# A minibinder against a glycosyltransferase 2-like domain

The starting design is an 83-residue minibinder that lays a strand alongside a strand of its target, a glycosyltransferase 2-like domain-containing protein from Methylobacterium tardum. All structures and changes in binding described here come from computation, not experiment.

Target: MNTSGQTICLSMIVKNEAHCIRRCLDSVRPIIDHWVIVDTGSTDGTQDVIRSAMADLPGRLVERPWVDFAHNRSEALALARPHGTYSLIIDADDELVIPPGFTIPKLDIPSYSFTISDRHTEYARIQLVSNALSWC

Starting design: MKITIEEFKKRFGDPDNKKNDDVEFIILPLSEDGEERFRLIFRQRLPDGRTAYMELFVVAKPGEEVELPLLDLEIRRRRRRRR

The two are predicted to dock like this:
Amino acid sequence: MNTSGQTICLSMIVKNEAHCIRRCLDSVRPIIDHWVIVDTGSTDGTQDVIRSAMADLPGRLVERPWVDFAHNRSEALALARPHGTYSLIIDADDELVIPPGFTIPKLDIPSYSFTISDRHTEYARIQLVSNALSWC
Amino acid sequence: MKITIEEFKKRFGDPDNKKNDDVEFIILPLSEDGEERFRLIFRQRLPDGRTAYMELFVVAKPGEEVELPLLDLEIRRRRRRRR
């Protein structure tokens, strides 16, 4: 929760990411207040890693069949919508880097982008979307 | 995020980087006072199939930082492409 009382809910879909998801989850914990993770059929222990990594935050692990990216992403966002002012979209194999001293400012537009750092490039992508504001 | 127009163009405006297709950067003619002007369009398909769209018109003196709709946060992406 930032100083304006706004909250962030993690929204993630996952399948068979036990090898990397703890790194992702640990990296986002400083900025999220709630979590919703939809597992679409993991068989490698992913669910146990999620439960361990997120045990001290309010949240929900949900099991749903895989349909396609659009369906499963939409479902995960809908499930997260009641649990924050904004939802954070990040993939289980990514890692958030928070600069020293960073705090979430007052948020007042429909979406915010983060810098994506690939080995070869940097680019911007929308990663934070409003649950309360209308967008078109 | 506060950033100069030059730094933004360097980091996010390279036309040879196809990852920049979601941000359109258009340099407009200088103002009568020599101020730099540009139009930014942030356009991205959301996971639910909708398109997020945000357009900014920015006027800045040379070297002036401007506020853009990015947070000063980085996602480090090192995954192999298997999707």

Binder residues 69 to 77 pair through their backbone with target Ser113, Thr115 and Ser117, and on the other side with target Glu95 and Val97. The binder's sheet meets the target around Ile126. Every substitution below is in the binder and is made on the running best.

## The pairing strand

Met1Tyr + Leu70His + Asp72Ile changes residues that graze target Thr115, rest on Ser113 and touch Phe102, respectively. Predicted affinity is much lower. No reliable pose emerges, so the cause cannot be located.

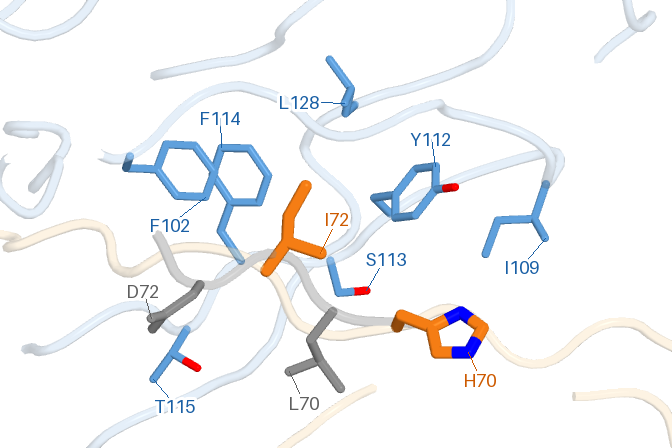
Asp72Ile and Leu70His near target Phe102, Ser113 and Phe114, with old side chains gray, new ones orange and target residues blue. Dashes in these pictures mark polar contacts in a single prediction; the discussion ignores those that don't recur across predictions.

Arg77Asn + Arg78Gln removes one arginine that bonds to target Asp94 and Tyr123, and another near target Arg23. The pair is predicted to weaken binding. The pose is uncertain, but losing the Asp94 salt bridge may outweigh any relief of repulsion.

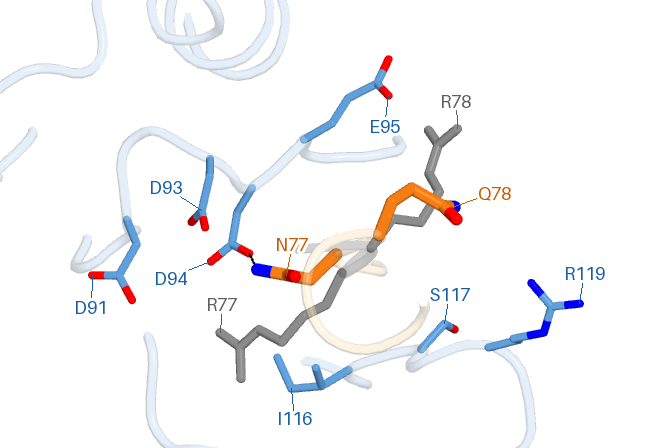
Arg77Asn and Arg78Gln near target Asp94 and Glu95.

Arg77Met + Arg81Lys replaces the same salt-bridging arginine and a tail residue without steady contacts. This is predicted to be very damaging, again with no dependable pose. Methionine keeps a long side chain but no charge, which this acidic patch probably needs.

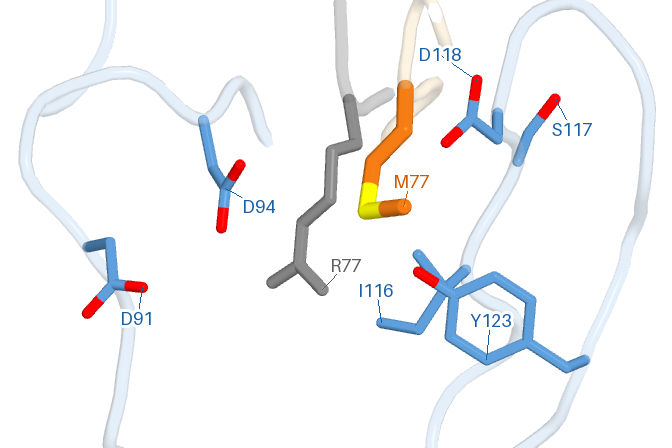
Arg77Met, overlaid on the earlier pose, near target Asp94 and Tyr123.

Leu73Tyr + Glu74Val alters a leucine lying among target Ile98, Phe102 and Phe114, and a glutamate hydrogen-bonded to target Ser117. Predicted affinity falls sharply. No pose can be trusted, though a large, polar-tipped ring may fit this greasy pocket poorly.

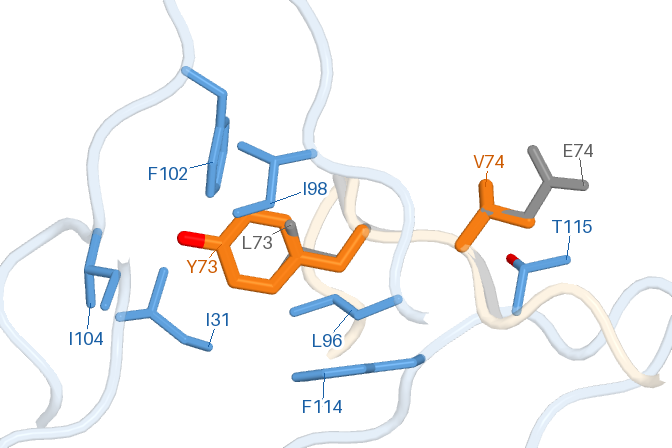
Leu73Tyr and Glu74Val near target Ile98, Phe102 and Phe114.

## The sheet face and surrounding charges

Gln44Arg + Ala52Leu changes a glutamine that touches target Arg125 and bonds to the Ile126 backbone, and an alanine that just reaches Ile126. The pair is predicted to be advantageous and becomes the running best. Arg44 keeps the hydrogen bond, despite the like charge nearby, while Leu52 covers target Ile126 and Trp135. Added hydrophobic burial is a plausible reason, though neither change is isolated.

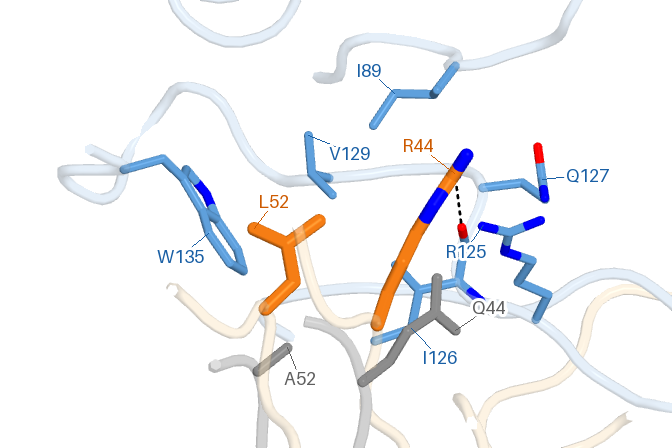
Gln44Arg and Ala52Leu near target Arg125, Ile126 and Trp135.

Asp22Lys + Leu73Val + Arg78Lys involves salt bridges to target Arg125 (from Asp22) and Glu95 (from Arg78), plus the pocket leucine. It is predicted to diminish binding greatly, and the pose is unresolved. Charge reversal and an underfilled pocket are both candidate causes.

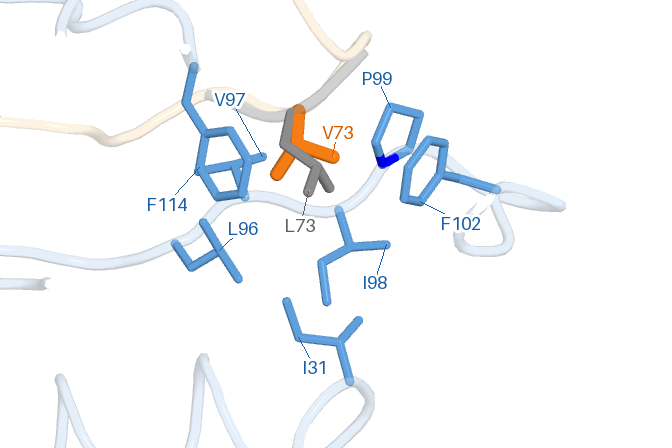
Leu73Val near target Ile98, Phe102 and Phe114.

In Arg11Lys + Asp48Asn, the arginine bonds to target Thr115 and Glu122, and the aspartate touches target Ala70. Conservative as they look, the changes are predicted to be very harmful. Without a credible pose, one can only suspect that lysine cannot reproduce arginine's forked hydrogen bonding.

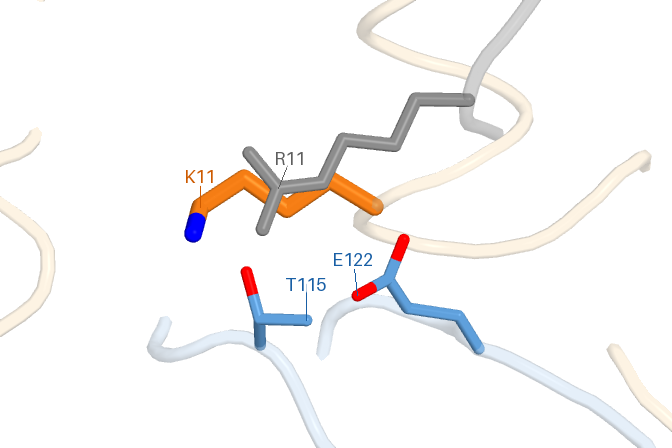
Arg11Lys, overlaid on the earlier pose, near target Thr115 and Glu122.

Pro47Phe + Leu52Lys + Arg76Lys replaces residues resting on target Phe69 and Ala70, on Ile126 and Trp135, and on Val97, respectively. Predicted affinity is far lower, with no settled pose. Putting a charge on the hydrophobic patch under Leu52 is one likely cost.

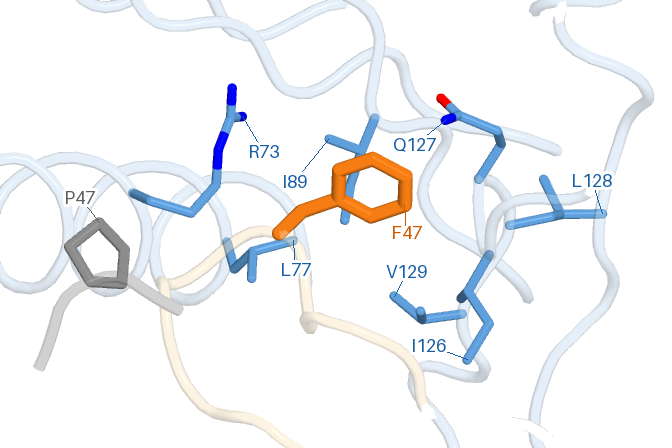
Pro47Phe, overlaid on the earlier pose, near target Arg73, Leu77 and Ile89.

## Side chains along the strand and sheet

Arg50Phe + Leu70Ile + Glu74Val + Ile75Val spans both regions. Arg50 bonds to target Ser74 and Cys136, Leu70 brushes target Ser113 and Ala124, Glu74 bonds to target Ser117 near Glu122, and Ile75 sits among target Ile90, Phe114, Ile116 and Gln127. The set is predicted to strengthen binding and is carried forward.

Phe50 now meets target Ala70 and Ile70 reaches target Phe114. Val74 and Val75 give up the Ser117 side-chain bond and the Gln127 contact but keep their backbone pairing, and binder Arg76 gains a salt bridge to target Glu95. Valine's preference for strands and the removal of an acid near Glu122 may both contribute.

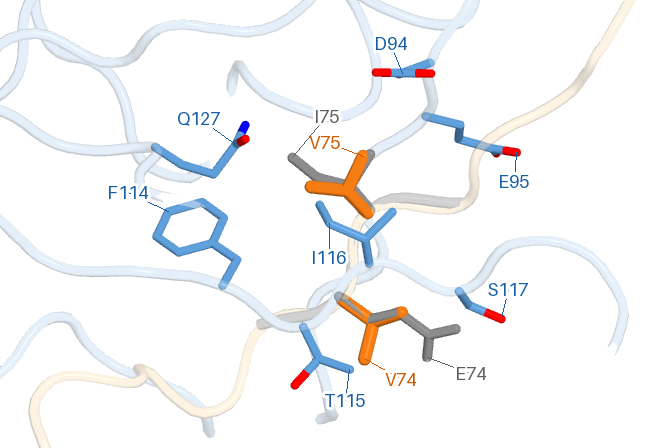
Ile75Val and Glu74Val near target Phe114, Ile116 and Ser117.

Lys18Pro + Glu65Asp + Val74Glu + Val75Ile changes two residues without steady contacts and reverts both backbone-paired valines. This is predicted to weaken binding. Contacts with target Ser117 and Gln127 return, while Arg76 loses its salt bridge. The valines may suit the strand better, but a proline in a binder helix could also be responsible.

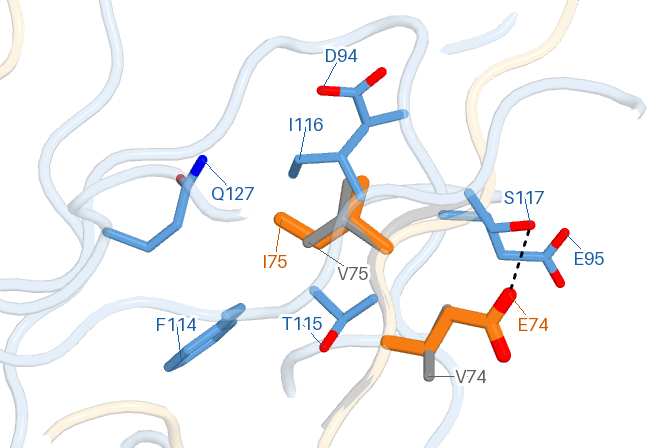
Val75Ile and Val74Glu near target Ile116, Ser117 and Gln127.

Phe42Met + Pro47Tyr + Leu52Gln + Arg78His affects the cover over target Ile126 (Phe42 and Leu52), a contact with target Phe69 (Pro47) and a salt bridge to target Glu95 (Arg78). It is predicted to be highly damaging. Met42 shifts to target Ala124, Tyr47 makes a backbone bond to target Ser74, Gln52 loses steady contact, and His78 holds Glu95 by a hydrogen bond. Uncovering Ile126 probably matters.

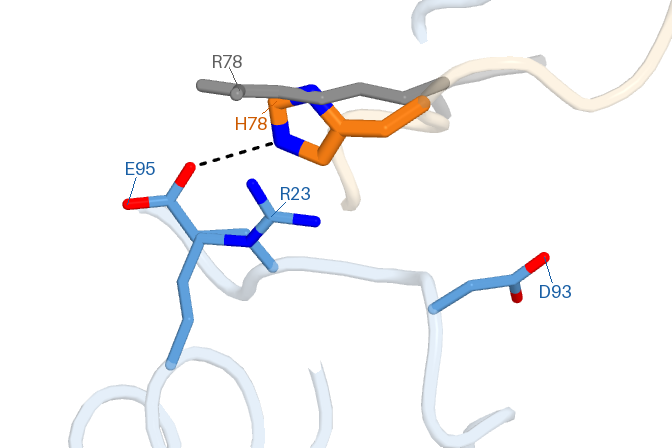
Arg78His near target Arg23 and Glu95.

Asp16Gln + Leu46Phe + Leu56Tyr changes Leu46, which touches target Phe69 and Arg73, and two residues with no steady partner. The variant is predicted to boost binding and becomes the running best. Phe46 lies against target Arg73 and Ile89, Tyr56 reaches target Ile109, and Gln16 stays free. Binder Arg44 gains a bond to the target Ile89 backbone, and Phe50 reaches target Leu77. The larger rings seem to extend the packed surface.

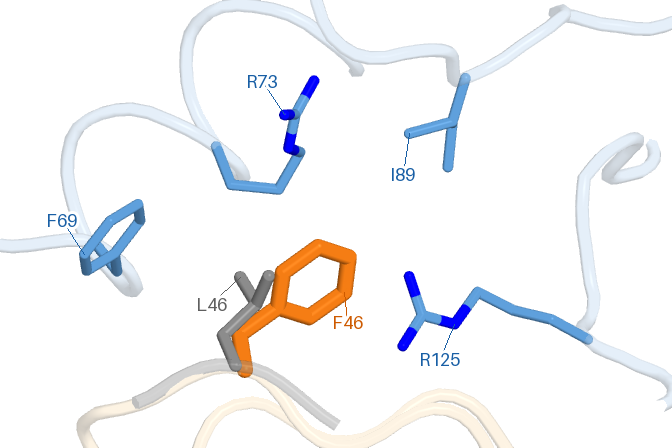
Leu46Phe near target Phe69, Arg73 and Ile89.

## The interface rim

Of the residues in Lys18Val + Val23Ile + Ile27Phe, only Val23 steadily touches the target, at Ala124. Predicted affinity drops steeply. Ile23 keeps that contact and binder Arg77 gains a salt bridge to target Asp91, so the contacts do not explain the loss.

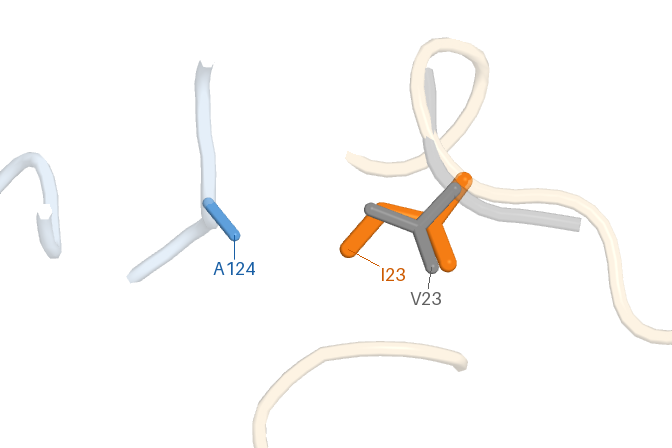
Val23Ile beside target Ala124.

Val23Ile + Thr51Val repeats the change beside target Ala124 and replaces a threonine that skims target Cys136. It is predicted to be tolerated, with about the same affinity, and is not kept. Both new residues make little or no contact. This points to Lys18Val or Ile27Phe in the previous variant, perhaps acting through the binder's fold.

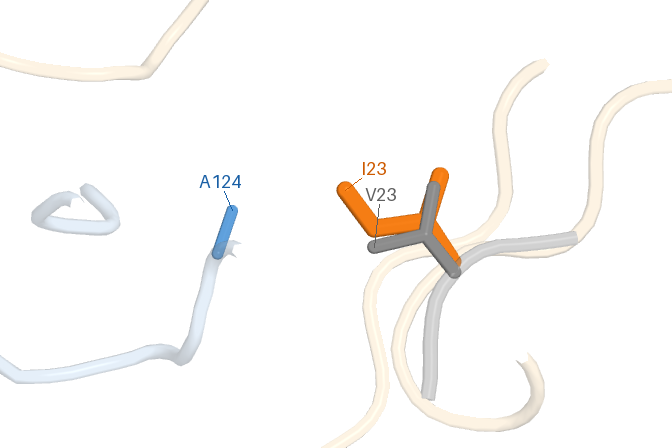
Val23Ile next to target Ala124.

Arg43Ile + Ile70Leu + Asp72Leu + Arg80Ser changes two arginines with little or no contact, an isoleucine on target Ser113, Phe114 and Ala124, and an aspartate on target Phe102. The set is predicted to be harmful. Leu72 still touches Phe102, but Leu70 retains only Ser113, and Arg44 loses its bond to target Ile89. Isoleucine's branching may fit position 70 better.

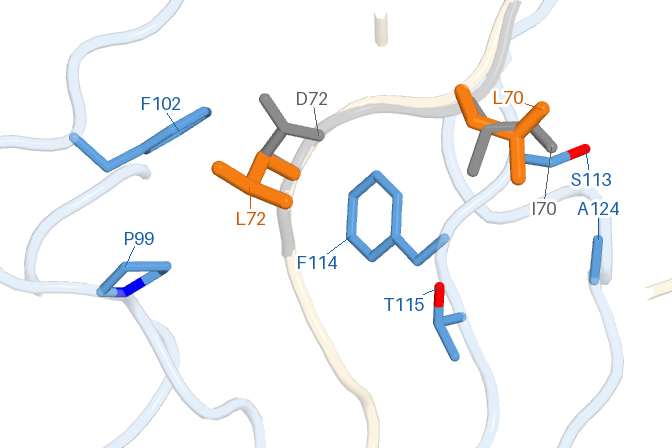
Ile70Leu and Asp72Leu near target Phe102, Ser113 and Phe114.

## Hydrogen-bond anchors and hydrophobic pockets

Arg44Trp + Leu71Ala replaces an arginine bonded to target Gln127 and the backbones of Ile89 and Ile126, and a leucine among target Pro105, Tyr112 and Phe114. Predicted affinity is lower. Trp44 lies against target residues 89 to 91 and Arg125 without those hydrogen bonds, and Ala71's side chain reaches only Phe114. Either loss could account for the result.

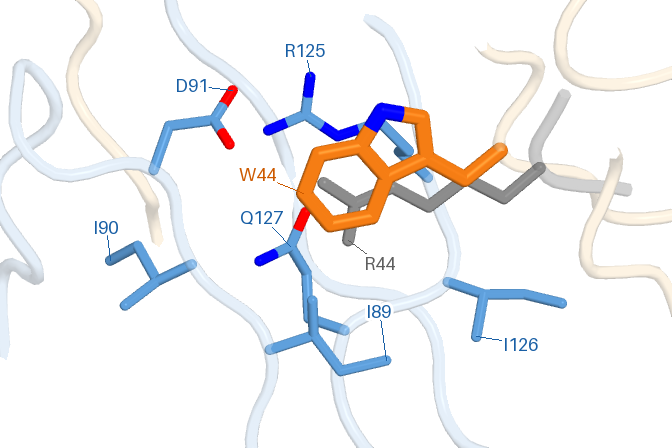
Arg44Trp near target Ile89, Arg125 and Gln127.

In Met1Gln + Phe12Tyr + Phe46Val + Asp48Glu, Met1 grazes target Thr115, Phe12 covers target Thr115, Tyr123 and Ala124, Phe46 meets target Arg73 and Ile89, and Asp48 bonds to the backbone of target Phe69 and Ala70. The combination is predicted to weaken binding severely. Tyr12 trades its packing for a hydrogen bond to Thr115, Val46 shifts to Phe69 and Ala70, and Glu48 loses the Ala70 bond. Lost aromatic packing is a likely contributor.

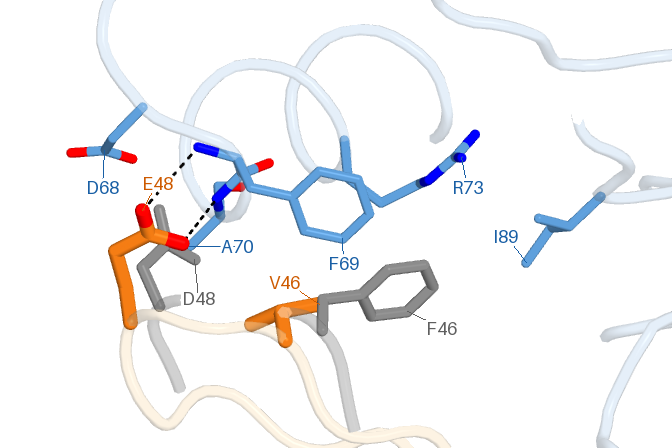
Asp48Glu and Phe46Val near target Phe69, Ala70 and Arg73.

Arg11Asn + Val75Leu alters the salt bridge to target Glu122 and the valine among target Ile90, Asp94, Phe114 and Ile116. It is predicted to diminish binding. Asn11 scarcely reaches Glu122, while Leu75 leaves Asp94 and adds target Leu96 and Gln127. The missing salt bridge or crowding in the pocket may be to blame.

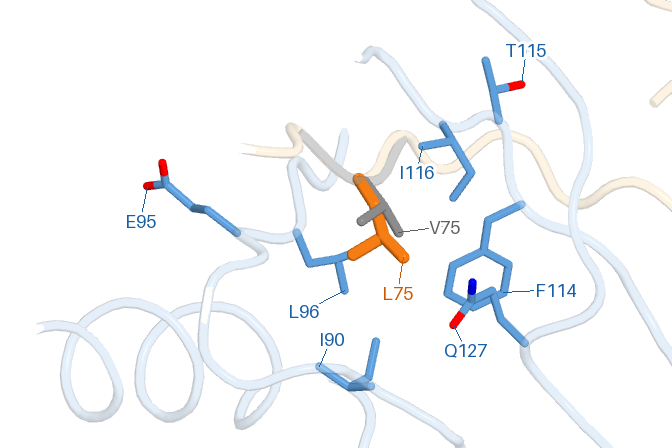
Val75Leu near target Ile90, Leu96 and Ile116.

Arg44Tyr + Asp72Leu + Leu73Ile + Arg78Tyr changes the hydrogen-bonding Arg44, two residues touching target Phe102, and the salt bridge to target Glu95. Predicted affinity is much lower. No convincing pose remains, and the causes cannot be separated.

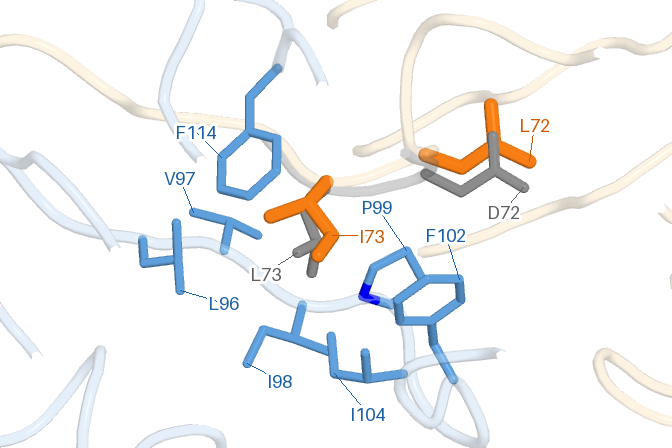
Leu73Ile and Asp72Leu near target Ile98, Phe102 and Phe114.

## The whole interface

The best design overall carries Asp16Gln + Gln44Arg + Leu46Phe + Arg50Phe + Ala52Leu + Leu56Tyr + Leu70Ile + Glu74Val + Ile75Val. Its modelled interface is confident, and its predicted affinity is far higher than the starting design's.

Final design: MKITIEEFKKRFGDPQNKKNDDVEFIILPLSEDGEERFRLIFRRRFPDGFTLYMEYFVVAKPGEEVELPILDLVVRRRRRRRR

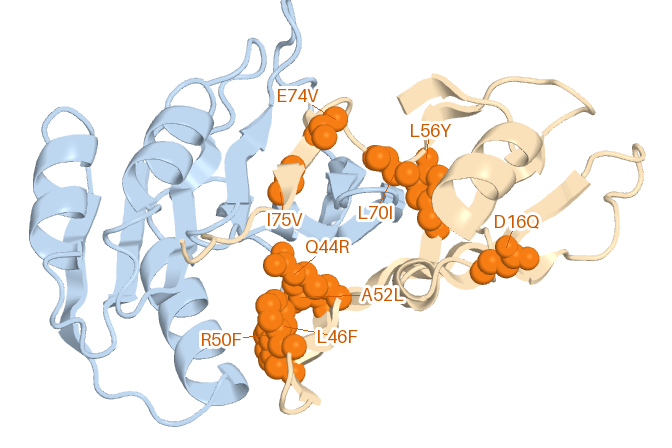
The final complex, target pale blue and binder pale orange, with side chains that differ from the start as orange spheres.

The predictions favor a binder strand paired with target residues 113 to 117 and 95 to 97. Along it, they favor isoleucine at 70, leucines at 71 and 73 around target Phe114, and valines at 74 and 75. Elsewhere they favor hydrophobic cover: Phe12 over target Tyr123, Phe42 and Leu52 over Ile126, Phe46 and Phe50 against the helix bearing Arg73, and Tyr56 on Ile109. Arginines suit binder positions 11 and 76 to 78, facing target Glu122, Asp94 and Glu95, and position 44, reaching the target's backbone.

The changes to avoid, on these predictions, are reshaping Leu73, making position 52 polar, shrinking Phe46 or Leu71, and replacing those arginines. Because substitutions always came in groups, each single-position preference remains an inference.